# An antibody Fv against RecX: review of the interface

The binder covered a largely helical surface of the regulatory protein RecX from a Gammaproteobacteria bacterium. This surface combined a hydrophobic patch of methionine, leucine and phenylalanine with two arginine-rich stretches.

Target sequence: MAAKPDTKIRDCIMRILARREHGVSEVRQKLAQRGFDKDRADHIIALFQKEDLISDARFAAAYVRSRRQRGYGPRHIEQTLSSKHVQAEDVVVALESFSDWANLALQTRTRRFGEALPIDFKEKSKQMRFLQQRGFSHDHIRFAMAEND

Starting Fv: VH: DVQLQESGPSLVKPSQTLSLTCSVTGDTKSFIFWSWIRKFPGNRLEYMGYVAVFDVTFYNPSLKSRISITRDTSKNQYYLDLNSVTTEDTATYYCANLRLEYWGQGTLVTVSA VL: DIVLTQSPATLSVTPGNSVSLSCRASQSVDENLHWYQQKSHESPRLLIKAAADRVSGIPSRFSGSGSGTDFTLSINSVETEDFGMYFCQQIEDPPSTFGGGTKLEIK

Here is the predicted structure of the unmutated complex.
């Protein structure tokens, strides 16, 4: 005869984690949305953190990998991880696991607009704004637009 | 660096309990739940359920009254018991950790008189 | 339970050509859909998770797309080792369910 509220919280967290890695703030928010008591939810989350079942470091690494495969740059990823309360050191480690951001910006441009470089200023500005909105740095955008040296 | 291996009988009579063992070797730190999946003749896959840390379980409702999934963490072994089997339970049974992409090689279990 | 319908049931292709495999869900699964390959006498192998996230070690000729109810696995320039069964799996709504599979075979 287990305590039913804690068992339901554990079951819910396991279903959440079965889909993918989650950050602590994500799990807390999803439990709150389902109406679980905050103090009981925080207690169970702490047990899951202690057992390394929830890890912001693993979440950050997984998030970077997923977003870069979808054509997002490091500024966007860092902003989103920060808004999810991932500690800066975990964000830095995760972003440093990948070093080819300039080439990713080029690939992201060509996937969206084709391989041909823009001829006029208006189209060039459009493509640069797209890459900026995707979170690429100025240097990455220059590389993707073939503005080397 | 992680291996899963199913073991147990290849032939079970109707109305008996099918009992299988999943043995895990290698680095298991990332395993938080241990799943059973079966593949019927004709290539139909069914997710049966899991056992996780804190002995949290999930069972497919189609199997709920017949299925039990348990673990012995001291042996790194995970168990499937399926009660009251019929010929419709003939399948290849897999243990897996789907989130981490590891599957056992599978074991064919035939239920026949 | 969410029903996943895969089409075509069988797809014959000459190596070097590109193909697309379809998986349709009876209700939205957002991006919570996985793709597996299973060759004869082998266990399933996860190719794509979360609709589009290729697993480490899977060749770049495999890609996934889609969200909601309509999903596609694309194989660019099929190689001889790609022949076998392909399954989709939804993990949005328990119990998790699989599609009926698409057999990819040599033409």

All structures were computed, and each mutation's effect was judged from the predicted interface, not measured. Numbering is sequential along each chain. Binder residues are labelled heavy or light, and all others belong to RecX.

## CDR-L2 and the helix carrying R70

Trial 1 made light A52M, replacing an alanine that only grazed target Q69 and R70. The mutation was predicted to favor complex formation and was kept. Methionine lay against R70, probably because it could reach the arginine's aliphatic stem.

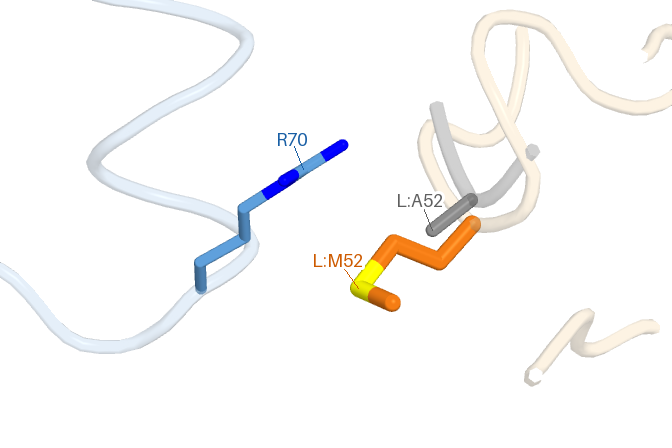
Light A52M beside target R70, with the old side chain gray, the new one orange and target residues blue. Each close-up shows one of several predicted models, with close polar atoms joined by dashes; only those that persist from model to model count as bonds in the text.

Trial 2 made light D53Q, where aspartate had rested on S66, hydrogen-bonded to it and formed a salt bridge with R70. The mutation severely compromised predicted affinity and was dropped. Glutamine still touched S66 but made neither polar interaction, suggesting that the short, charged side chain mattered.

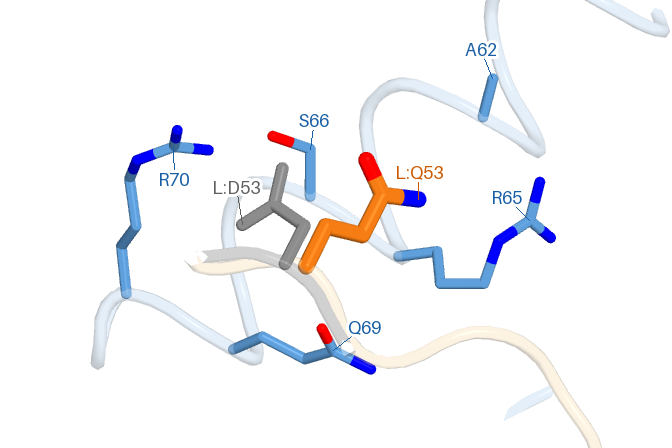
Light D53Q with target A62, R65, S66, Q69 and R70.

Trial 3, light M52T, replaced the methionine lying against R70. Modelled binding worsened sharply, so methionine stayed. Threonine is shorter and beta-branched, but the complex was too uncertain for contacts to explain the loss.

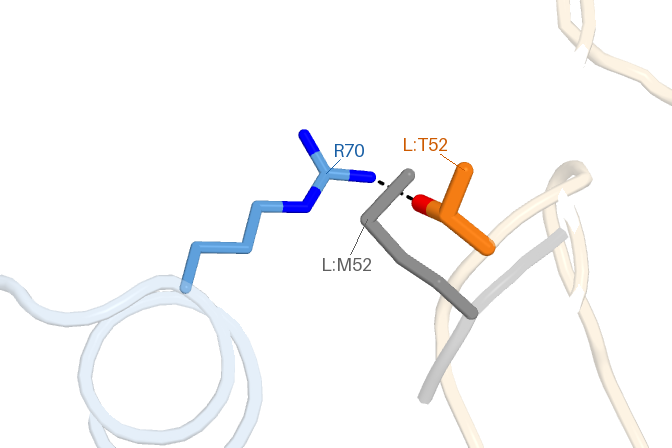
Light M52T beside target R70.

## CDR-H1 and the edge of CDR-L2

Trial 4 combined heavy F33M + light S56E. The phenylalanine had contacted M14, while the serine brushed R65. The change helped predicted binding, and both mutations joined the running best. Heavy M33 reached both M14 and L53, heavy F54 gained L47, and light E56 still only brushed R65. A flexible methionine may have fitted the hydrophobic patch better, but neither mutation was tested alone.

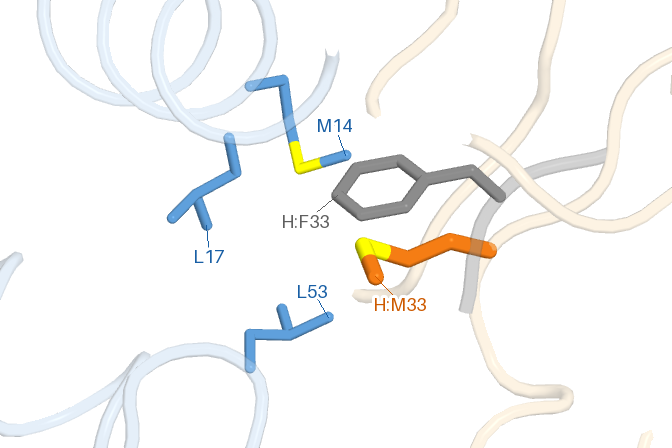
Heavy F33M with target M14, L17 and L53.

## The helix from M14 to R19

Trial 5 made light I91T. Isoleucine had leaned on R19 and hydrogen-bonded to it through the binder's backbone. Computed affinity went down, and isoleucine was retained. Threonine preserved the hydrogen bond but lost the packing, which suggests that nonpolar bulk contributed here.

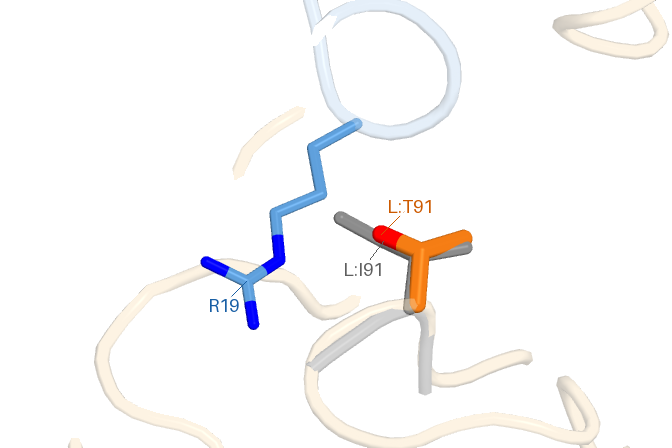
Light I91T beside target R19.

Trial 6 paired heavy M33F + heavy L98Q. The methionine had touched M14 and L53, and the leucine M14 and A18. Relative to the running best, the pair made a poorer predicted binder and was discarded. Phenylalanine now met A18, which glutamine scarcely reached. Heavy I32 and heavy V53 picked up M14, while heavy Y50 lost it, among other shifts. Undoing an earlier mutation and putting an amide in a nonpolar site could each have contributed.

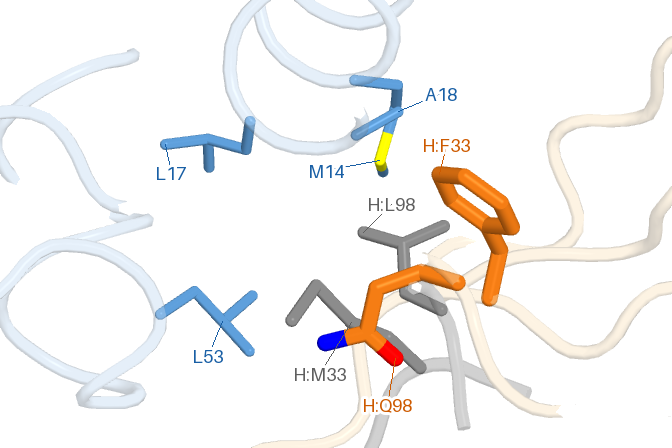
Heavy M33F + heavy L98Q with target M14, L17, A18 and L53.

Trial 7 made light E31D + light N32D. The glutamate had formed a salt bridge with R70, and the asparagine had skimmed R19. The pair was predicted to disfavor complex formation and was not kept. Light D32 gained a salt bridge with R19, but the shorter light D31 lost the one with R70, and heavy M33 left L53. The new charge pair apparently did not repay those losses.

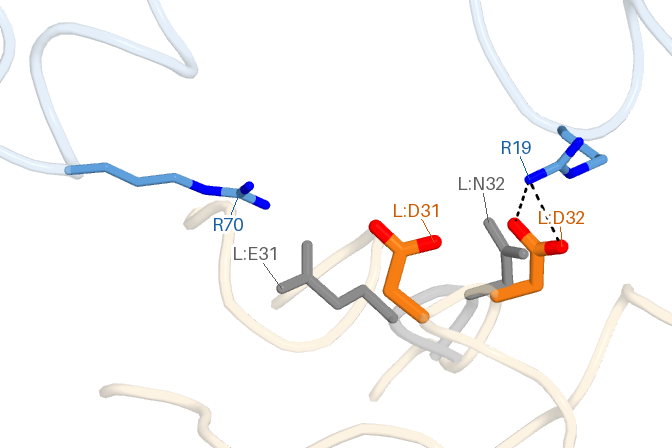
Light E31D + light N32D with target R19 and R70.

## CDR-H2 and CDR-H3 around the hydrophobic patch

Trial 8, heavy A52M, replaced an alanine seated against M14. The mutation greatly compromised computed affinity, so alanine remained. Methionine still contacted M14, while heavy V56 lost R10. Crowding is plausible, although these contacts hardly explain so large a drop.

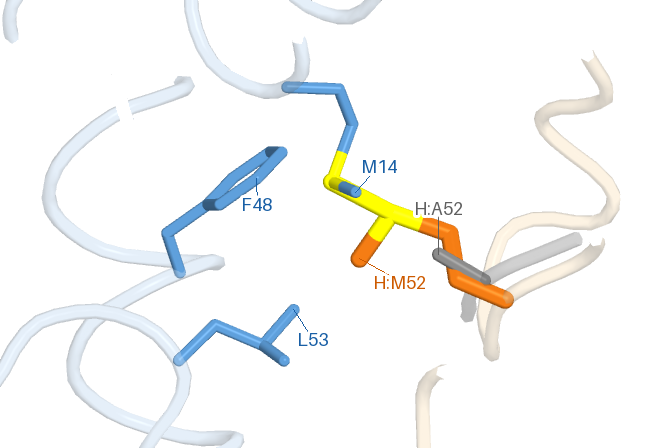
Heavy A52M with target M14, F48 and L53.

Trial 9 combined heavy F54G + heavy R99Q. The phenylalanine had nestled among R10, L47, F48 and E51. The arginine had hydrogen-bonded to the backbone of L17 and R20, lain along R20 and E21, and formed a salt bridge with E21. Predicted binding worsened greatly, and the pair was dropped. No reliable bound arrangement emerged. Removing both a ring and a charge probably cost two anchors, though their shares could not be separated.

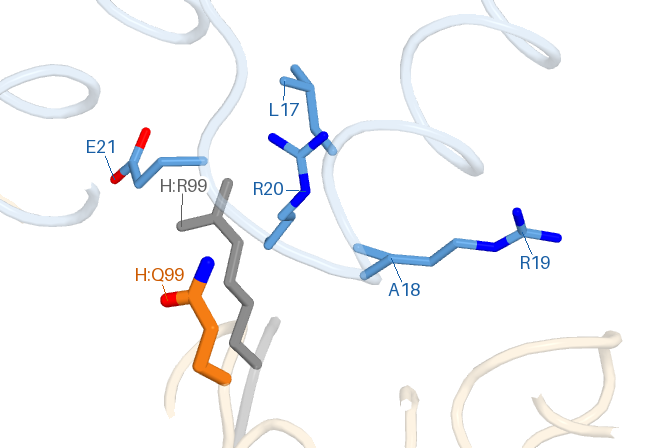
Heavy R99Q with target L17, A18, R19, R20 and E21.

Trial 10, heavy Y50F, removed the hydroxyl from a tyrosine touching M14. The change hurt modelled binding and was rejected. Phenylalanine had no persistent target contact, so the hydroxyl may have supplied reach or helped position the ring.

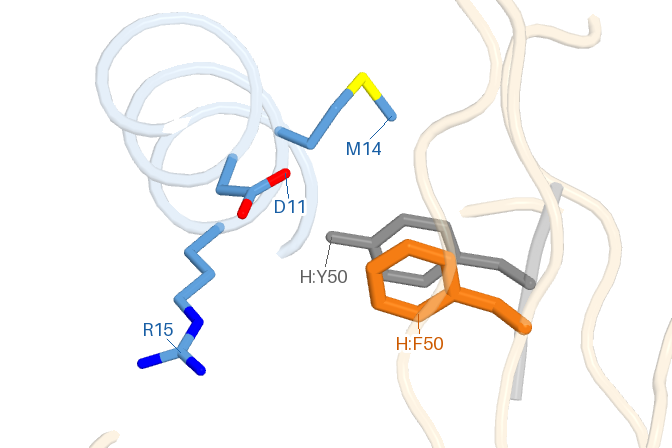
Heavy Y50F with target D11, M14 and R15.

Trial 11 made heavy L98H at the leucine spanning M14 and A18. Predicted affinity fell, and leucine stayed. Histidine only grazed L17 and A18. Heavy I32 and heavy M33 found new contacts on that helix, but heavy M33 lost L53, heavy Y50 lost M14 and heavy F54 lost L47. The polar ring seemed to unsettle the surrounding packing.

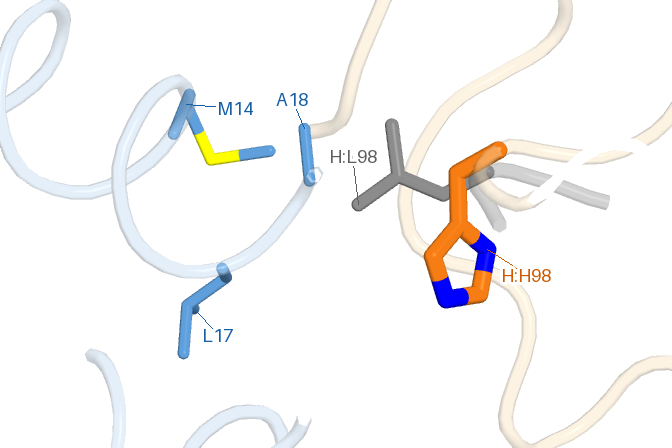
Heavy L98H with target M14, L17 and A18.

Trial 12 tried heavy L98Y at the same leucine. The result was a poorer predicted binder than the running best and was set aside. Tyrosine held A18 but not M14. Heavy Y50 also lost M14, and the L53 contact passed from heavy M33 to heavy F54. Extra bulk apparently could not replace leucine's shape.

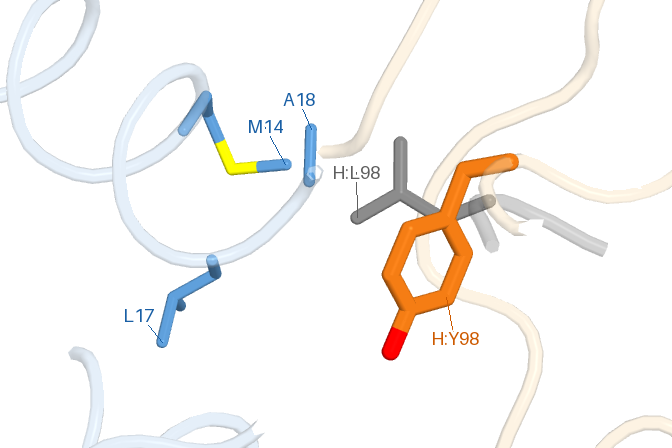
Heavy L98Y with target M14, L17 and A18.

## Contacts around R70 and R19

Trial 13, light M52Q, revisited the methionine resting on R70. The mutation was expected to leave complex formation about unchanged, and methionine was retained. Glutamine rested on R70 too. Taken with alanine and threonine, this suggested that length and flexibility mattered more here than hydrophobicity.

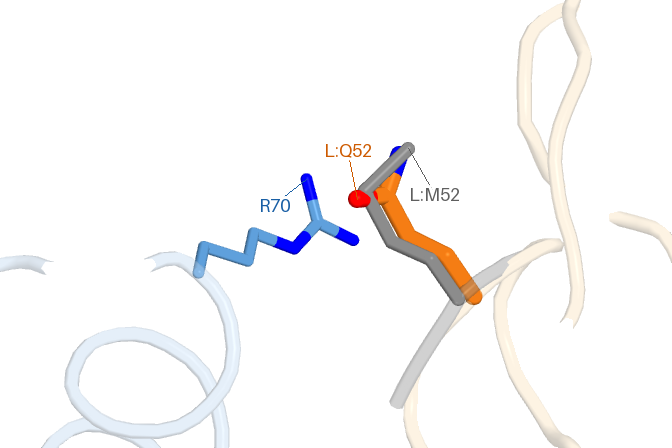
Light M52Q beside target R70.

Trial 14 made heavy L98I + light H34Y. The leucine had contacted M14 and A18, while the histidine hardly reached R19. The mutations compromised predicted affinity and were dropped. Tyrosine gained a hydrogen bond to the R19 backbone, but isoleucine kept only A18. Every replacement of heavy L98 had lost M14, making that a plausible cause, although a cost from tyrosine could not be excluded.

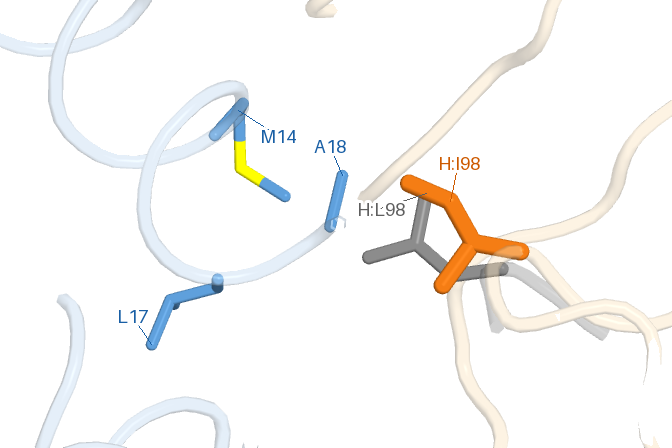
Heavy L98I with target M14, L17 and A18.

## CDR-H2 near L53 and CDR-L2 near S66

Trial 15, heavy V53P, replaced a valine touching target E51 and L53. Modelled binding improved, and proline entered the running best. It kept L53, while heavy F54 gained L53 and light P94 gained R15. Heavy R99 gave up its hydrogen bond to the R20 backbone. Proline may have held the loop in a shape that seated the neighboring ring better.

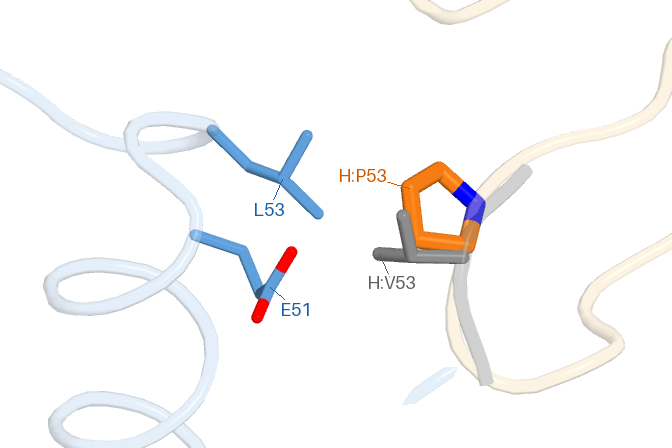
Heavy V53P with target E51 and L53.

Trial 16 combined heavy F54I + light D53W. The phenylalanine had touched R10, L47, F48, E51 and L53, and the aspartate had bonded to S66 and R70. The change badly hurt predicted binding and was discarded. Isoleucine lost R10, while tryptophan lay against Q69 and R70 without either polar bond. Light E31 and light M52 lost their hold on R70, and heavy A52 lost M14. Gains elsewhere, including salt bridges to R68 and R15, evidently did not compensate. Disruption around R70 would agree with trial 2, but isoleucine may have shared the blame.

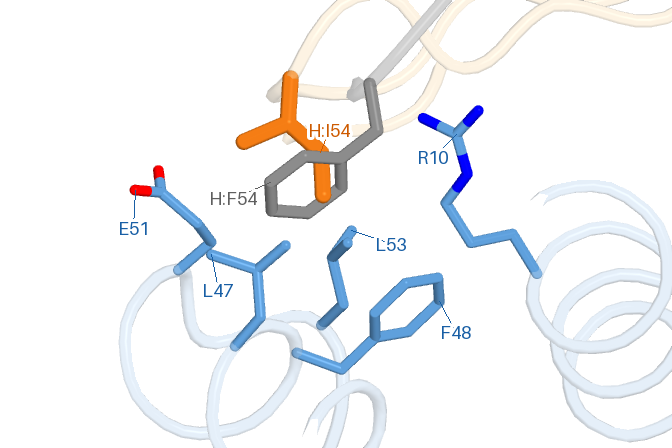
Heavy F54I with target R10, L47, F48, E51 and L53.

## The whole interface

The best design came from trial 15 and carried heavy F33M + heavy V53P + light A52M + light S56E. It was predicted to bind far better than the start, with a confidently modelled interface in which light E56 now formed a salt bridge with R65.

Final Fv: VH: DVQLQESGPSLVKPSQTLSLTCSVTGDTKSFIMWSWIRKFPGNRLEYMGYVAPFDVTFYNPSLKSRISITRDTSKNQYYLDLNSVTTEDTATYYCANLRLEYWGQGTLVTVSA VL: DIVLTQSPATLSVTPGNSVSLSCRASQSVDENLHWYQQKSHESPRLLIKAAMDRVEGIPSRFSGSGSGTDFTLSINSVETEDFGMYFCQQIEDPPSTFGGGTKLEIK

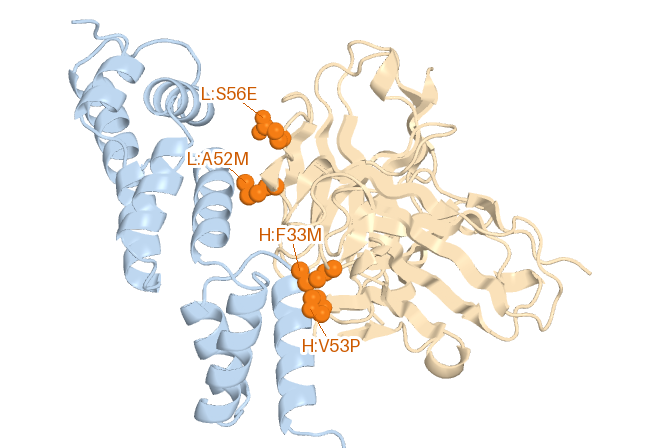
The final complex, with RecX pale blue, the binder pale orange and side chains that differ from the start as orange spheres.

On the hydrophobic patch, the predictions favored closely fitted side chains. Around M14, these were a small heavy A52, tyrosine at heavy 50, leucine at heavy 98 and, less certainly, methionine at heavy 33. Toward L53, they favored proline at heavy 53. The ring of heavy F54 and the charge of heavy R99 looked like anchors, though both were changed only in paired mutations.

Against the arginines, the predictions favored aspartate at light 53, a long flexible side chain at light 52, isoleucine at light 91 and probably glutamate at light 31. Light E92 paired with R19 but was never varied. They argued against enlarging heavy A52, replacing heavy L98, putting threonine at light 52 or giving up the salt bridges to R70 for new contacts elsewhere.